# Editing a helical minibinder against antilipopolysaccharide factor isoform 2

Antilipopolysaccharide factor isoform 2 from the shrimp Penaeus vannamei posed a problem of mixed chemistry. Its binding site placed hydrophobic side chains beside charged and polar ones, so a binder had to cover the greasy surfaces while leaving their neighbours either water or a suitable partner. All structures and binding effects described here were computed, and none was tested experimentally.

Target sequence: MKLVVFISLVGLVLTENVNTKEKLLTYIAQELTWHGRNGSVTFLHNKCEFSVTPKSKDWMPYHESNFSCPDWTNIVGEAEGRCRVITAAKAAKDFVVRALDIGLFNFYDGKAWLFSELATDTNNIMLSL

Starting binder, 81 residues: NKLKKLVNAVKELSKEVKKLKNEGAFPSEEDADDLLDIADEVIDSFEEYEADDDDESAKRDTLFKIMVFLAKYNMAMRKMQ

Backbone model:
Amino acid sequence: MKLVVFISLVGLVLTENVNTKEKLLTYIAQELTWHGRNGSVTFLHNKCEFSVTPKSKDWMPYHESNFSCPDWTNIVGEAEGRCRVITAAKAAKDFVVRALDIGLFNFYDGKAWLFSELATDTNNIMLSL
Amino acid sequence: NKLKKLVNAVKELSKEVKKLKNEGAFPSEEDADDLLDIADEVIDSFEEYEADDDDESAKRDTLFKIMVFLAKYNMAMRKMQ
Repeated sequence: MKLVVFISLVGLVLTENVNTKEKLLTYIAQELTWHGRNGSVTFLHNKCEFSVTPKSKDWMPYHESNFSCPDWTNIVGEAEGRCRVITAAKAAKDFVVRALDIGLFNFYDGKAWLFSELATDTNNIMLSL
Repeated sequence: NKLKKLVNAVKELSKEVKKLKNEGAFPSEEDADDLLDIADEVIDSFEEYEADDDDESAKRDTLFKIMVFLAKYNMAMRKMQ
């Protein structure tokens, strides 16, 4: 039941009438930071790091997040927000949007990377059921 | 209309997460709390979208948060084997 609902929701988002580039960058960002915690990840054969730091801002708790691949580029993706997991995903999206804009990678390499990661994750889910 | 269906699905999934958490059956309380926080953000973002009907920025923000929820939900469910 729940897995079928999940697959249906992913399918609807993937077929939603949204700019294809925007969808790709969003999916990449989510795959890079799905833990929503400090961590390391490999993106297009580059070692990348992300962090989420709790902060105080006025009368609201919030988080700050950075996403960077220091051996590849000096771009640092940045975000802040109330939700830890969303803030991490936003920082990764900021990074990949800016990296794509300067030509650090191209649309088709990003798509191929994402497809490989999703296929691996899907196989692991199916084996667990 | 499609967005509303997605938001309603997130609401139903979050109710199940809360039920499982309260029963001690959810694999990780931290993951459950994260999912509930994300669901609240989805709902808040969707309410902003409905207040300004077809605001494409609010729609994209809501979709982004839905995708974050689904990714986290999928990871949490892998721990239930």

In the starting model, binder helix 1 lay against target L9, L12 and V13, helix 2 met target V85 and I86, and helix 3 reached both patches. Each mutant was made from the best design so far, called the template, and compared with it.

## E41D

Versus the starting template, the E41D mutant was predicted to be much the stronger binder. On helix 2, binder E41 had rested against target C83 and I86. Aspartate, with the same charge and one fewer methylene, lay against target R82 and C83. The binder shifted, and its M67 traded target Q30 for K23 and T26. The shorter acid may have suited this basic neighbourhood while allowing a better overall fit. E41D entered the template.

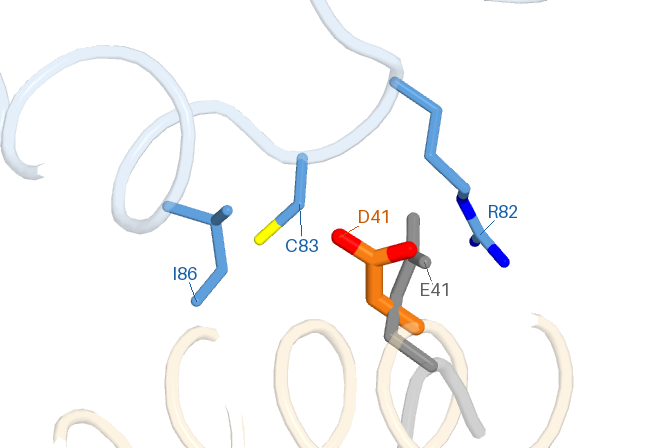
E41D beside target R82, C83 and I86, with the old side chain gray, the new one orange and target residues blue. In every panel, a dashed line is a polar contact in that particular model; a bond that most other predictions lack is treated as absent in the text.

## Y73K

The Y73K mutant's predicted binding fell far below the template's. On helix 3, binder Y73 had no consistent partner, and lysine only grazed target L3. Elsewhere, binder M67 lost target K23. These small differences did not explain so large a drop, and tyrosine stayed.

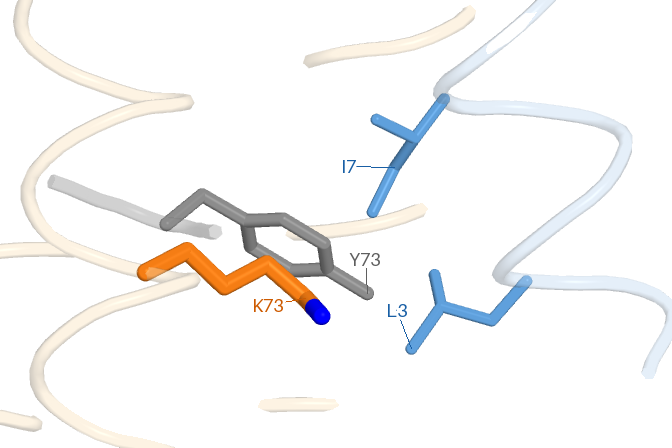
Y73K with target L3 and I7.

## R60N

Introduced into the template, R60N produced a loss in predicted binding. Binder R60, on helix 3, had formed a salt bridge with target E22, whereas the shorter, neutral asparagine found no lasting partner. Losing that charge pair probably outweighed new contacts elsewhere, including binder L13 against target V5. The edit was dropped.

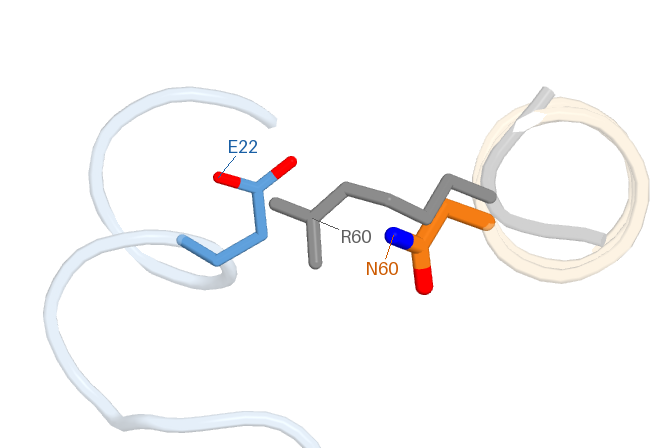
R60N with target E22.

## D37R

Compared with the template, the D37R mutant was predicted to be a far weaker binder. Binder D37, on helix 2, had paired with target R82 and leaned on C83. With arginine there, the binder could not be placed reliably. Reversing the charge plausibly turned attraction into repulsion, and aspartate was retained.

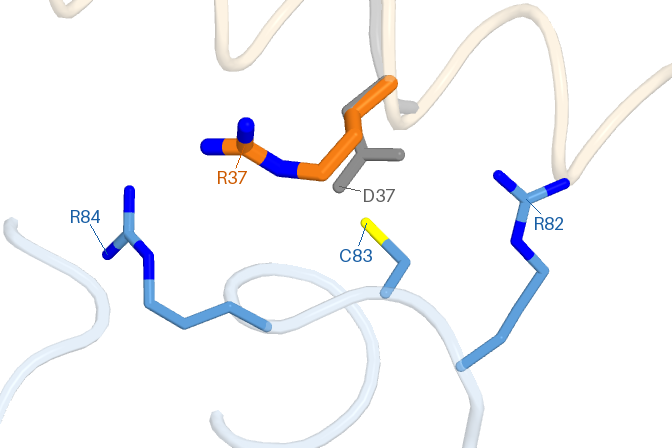
D37R laid onto the earlier design's pose, with target R82, C83 and R84.

## N74Y

In modelled binding, the N74Y mutant greatly underperformed the template. Binder N74, on helix 3, had made a hydrogen bond to target N123, but the mutant yielded no trustworthy arrangement of the complex. A bulky ring may have fitted poorly where a small amide had sat. The template was unchanged.

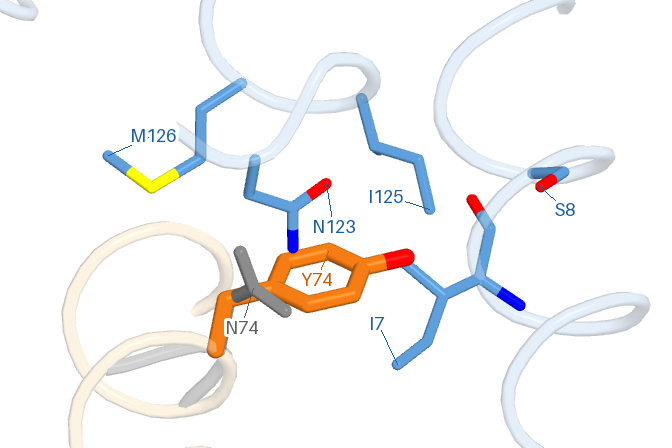
N74Y overlaid on the earlier design's pose, with target I7, S8, N123, I125 and M126.

## A9V

Placed in the template, A9V produced essentially no change in predicted binding. Binder A9, on helix 1, had no persistent target contact, and valine merely brushed target I7 and G11. The added hydrophobic surface apparently buried too little to matter, so alanine remained.

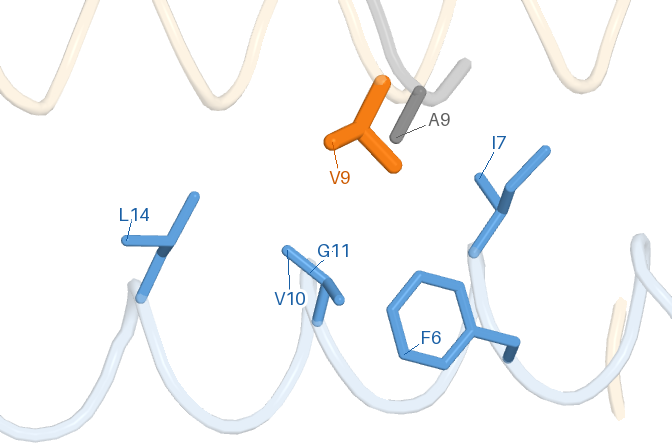
A9V with target F6, I7, V10, G11 and L14.

## K72R and M75S

Versus the template, the mutant carrying K72R and M75S was predicted to be the stronger binder. On helix 3, binder K72 had hydrogen-bonded to the backbone of target W34. Arginine kept that bond and also settled against target Q30, W34 and V85, while binder S75 touched target W34 as methionine had. Binder E12 gained a salt bridge to target K2.

Arginine's flat guanidinium group can both pack and donate hydrogen bonds, and the smaller serine may have given it room, but neither edit was tested alone. Both entered the template.

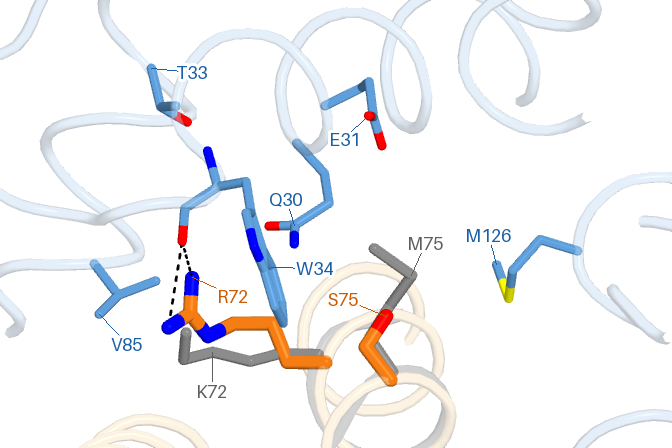
K72R and M75S with target Q30, E31, T33, W34, V85 and M126.

## E30D and R78W

With E30D and R78W, predicted binding roughly paralleled the template's. Shortening binder E30 on helix 2 removed its salt bridge to target R37. On helix 3, replacing binder R78 removed another to target D121, although tryptophan lay against target N123 and bonded to the backbone of T122. The new contacts may have offset the losses, or those bridges may have contributed little. Neither edit was kept.

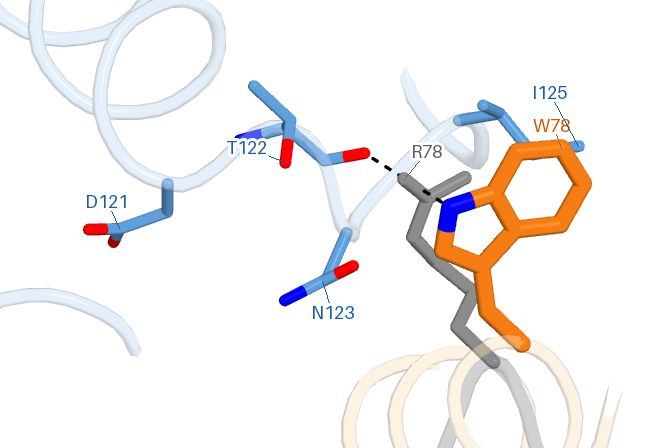
R78W with target D121, T122, N123 and I125.

## E16R

Introduced into the template, E16R produced no appreciable change in computed binding. Binder E16, on helix 1, had touched target M1 and K2, whereas arginine had no regular partner. The binder shifted and lost other helix 1 contacts, including the bridge from its E12 to target K2. This edge of the interface seemed tolerant of rearrangement, and the template stood.

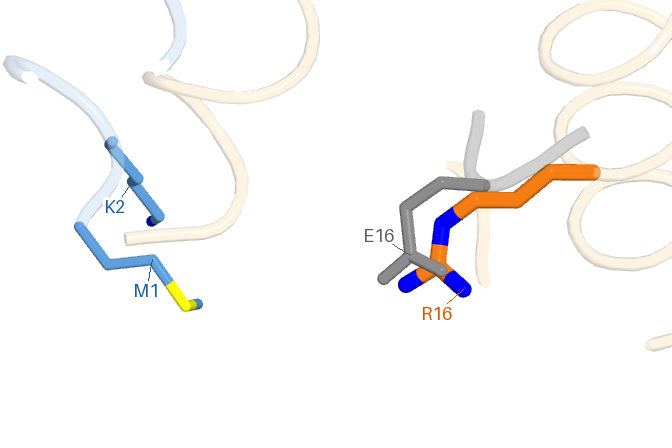
E16R with target M1 and K2.

## Y73K on the template carrying K72R and M75S

Against this template, the Y73K mutant was predicted to be the stronger binder. Binder Y73 had by now come to rest on target F6, and lysine gave up that contact without finding another. The gains lay elsewhere: binder D31 met target W34, binder A71 met target Y27, and binder R72 hydrogen-bonded to target T33. Salt bridges to target K2 and R37 disappeared.

The same edit had fared very poorly before K72R and M75S, so its value apparently depended on its neighbours, perhaps through how helix 3 settled. Y73K was carried forward.

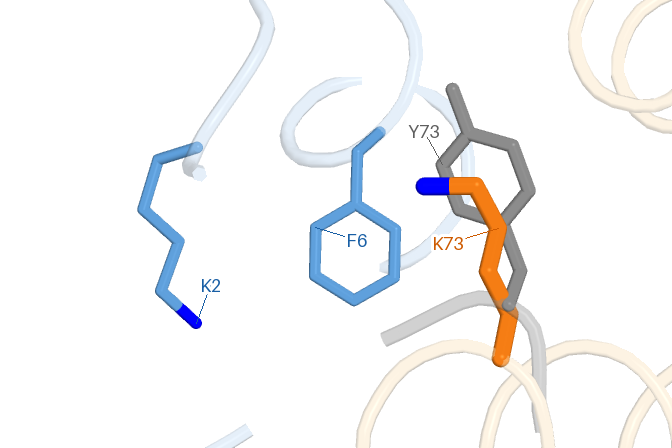
Y73K with target K2 and F6.

## D31K

The D31K mutant underperformed the template in predicted binding. Binder D31, on helix 2, had touched target W34 and formed a salt bridge with target R37. Lysine still met W34 and bonded to its backbone, but could not pair with arginine. That loss seemed to outweigh even a new bridge from binder K79 to target E31, and aspartate stayed.

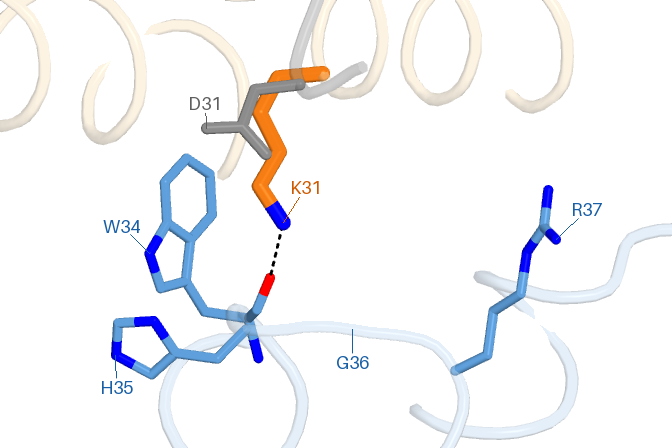
D31K with target W34, H35, G36 and R37.

## D61W and R72W

Added to the template, D61W and R72W produced a large loss in predicted binding. On helix 3, binder D61's salt bridge with target K90 gave way to a glancing contact. Binder W72 reached target G36, R37, V85 and the W34 backbone, but lacked arginine's hydrogen bonds to target Q30 and T33. The binder moved, and its F64 lost target K90 and K93. Either bulky ring could have disturbed the fit, and both were discarded.

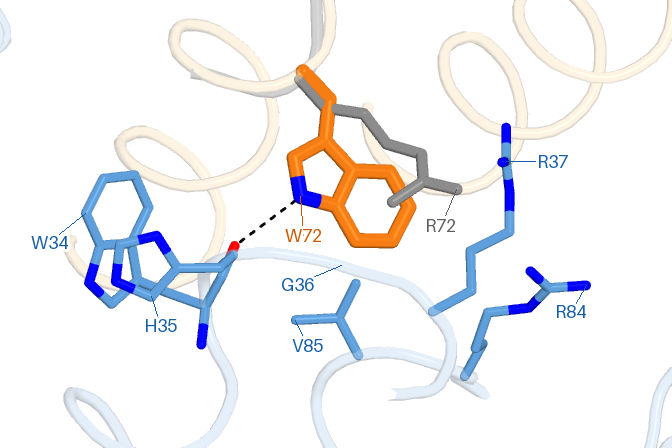
R72W, with the old binder laid onto the new pose, beside target W34, H35, G36, R37, R84 and V85.

## N74D

Versus the template, the N74D mutant was expected to be the weaker binder. Binder N74 had only skimmed target M126, and aspartate likewise skimmed target F6. However, binder R72 lost its hydrogen bonds to target Q30 and T33. A charge near hydrophobic side chains may have unsettled the helix. Asparagine was kept, having fared better than both an acid and a large ring.

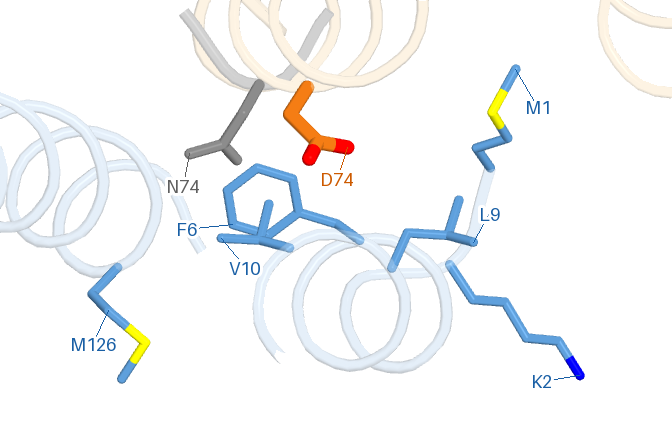
N74D with target M1, K2, F6, L9, V10 and M126.

## R78K

The R78K mutant's modelled binding fell short of the template's. Binder R78 had made faint contact with target E31, L118 and D121, and lysine made similarly faint contact with L118 and T122. Binder R72 again lost its bonds to target Q30 and T33, and binder A76 left target W34. With the charge preserved, the cost seemed indirect. The edit was set aside.

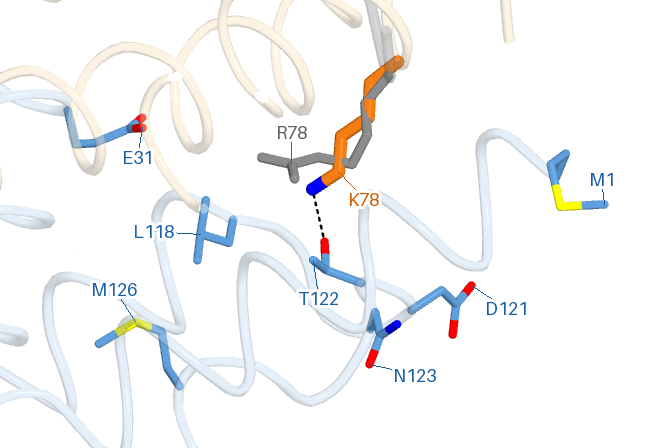
R78K with target M1, E31, L118, D121, T122, N123 and M126.

## E16Y and F64H

Introduced together, E16Y and F64H produced a steep loss in predicted binding relative to the template. Binder E16 had no stable contact, whereas binder F64, on helix 3, had nestled among target T26, A89, K90 and K93. The mutant could not be positioned with confidence. Polar histidine may have been a poor substitute against alanine and the lysines' hydrocarbon stems, although an effect of E16Y could not be excluded. Neither edit was retained.

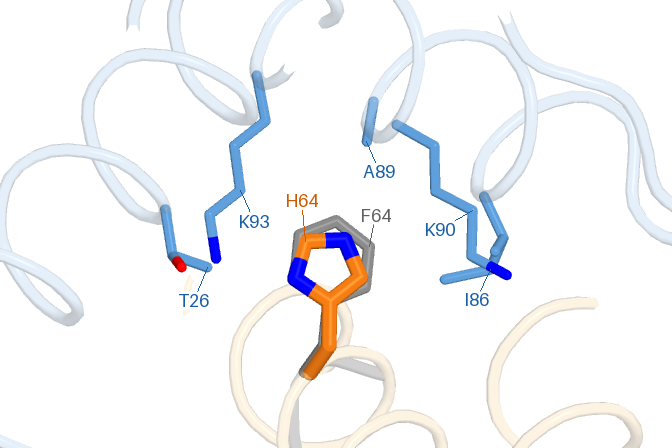
F64H laid onto the earlier design's pose, with target T26, I86, A89, K90 and K93.

## K5Y and S75Y

Compared with the template, the mutant carrying K5Y and S75Y was predicted to be the weaker binder. On helix 1, binder Y5 rested on target L12, which lysine had scarcely reached. Binder Y75 kept serine's partners, target E31 and W34, and added a hydrogen bond to target D121. Yet binder D31 lost target W34, binder A71 lost target Y27, and binder R72 lost its bond to target Q30. The local gains apparently came at the expense of the surrounding fit, and both edits were dropped.

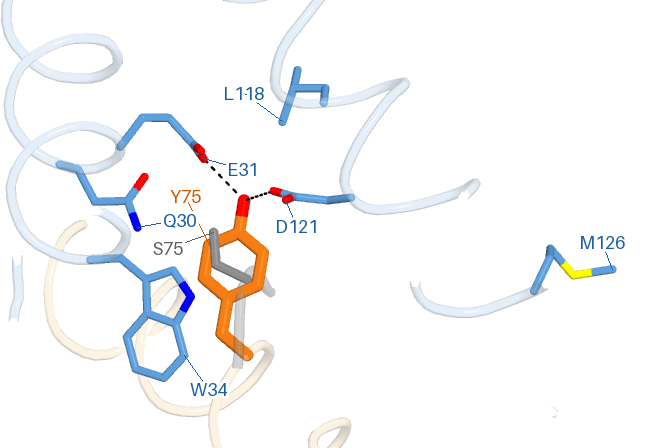
S75Y with target Q30, E31, W34, L118, D121 and M126.

## The final design

The best design carried E41D, K72R, Y73K and M75S. Its interface was modelled with confidence, and it was predicted to bind far better than the starting design.

Final sequence: NKLKKLVNAVKELSKEVKKLKNEGAFPSEEDADDLLDIADDVIDSFEEYEADDDDESAKRDTLFKIMVFLARKNSAMRKMQ

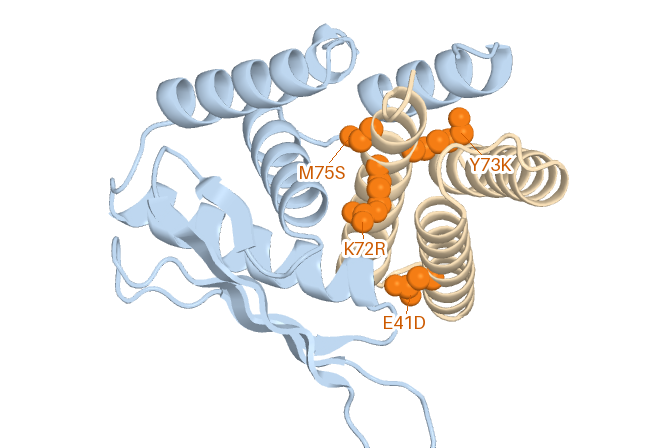
The final complex, with the target pale blue, the binder pale orange and side chains that differ from the start as orange spheres.

## What this target wanted from a binder

The predictions favored a hydrophobic core bordered by well-placed acids. Binder L6, A9, L13 and L70 covered the patch formed by target V5, L9, L12 and V13. Binder I38 and V68 met target I86, while the ring of binder F64 sat between target T26, A89, K90 and K93. Aspartate was preferred at binder positions 37 and 41, near target R82 and C83, and at position 31, opposite target R37. Binder D61 paired with target K90, although it, like F64, was never edited alone.

Around target Q30, T33 and W34, the models favored arginine at binder position 72 together with a small serine at 75, and lysine at 73 only once that pair was present. They also preferred arginine at binder positions 60 and 78 and a small neutral amide at 74. They argued against positive charges at binder positions 31 and 37, and against added bulk or charge that disturbed the hydrogen bonds of binder R72, even when the new side chain made more contacts of its own.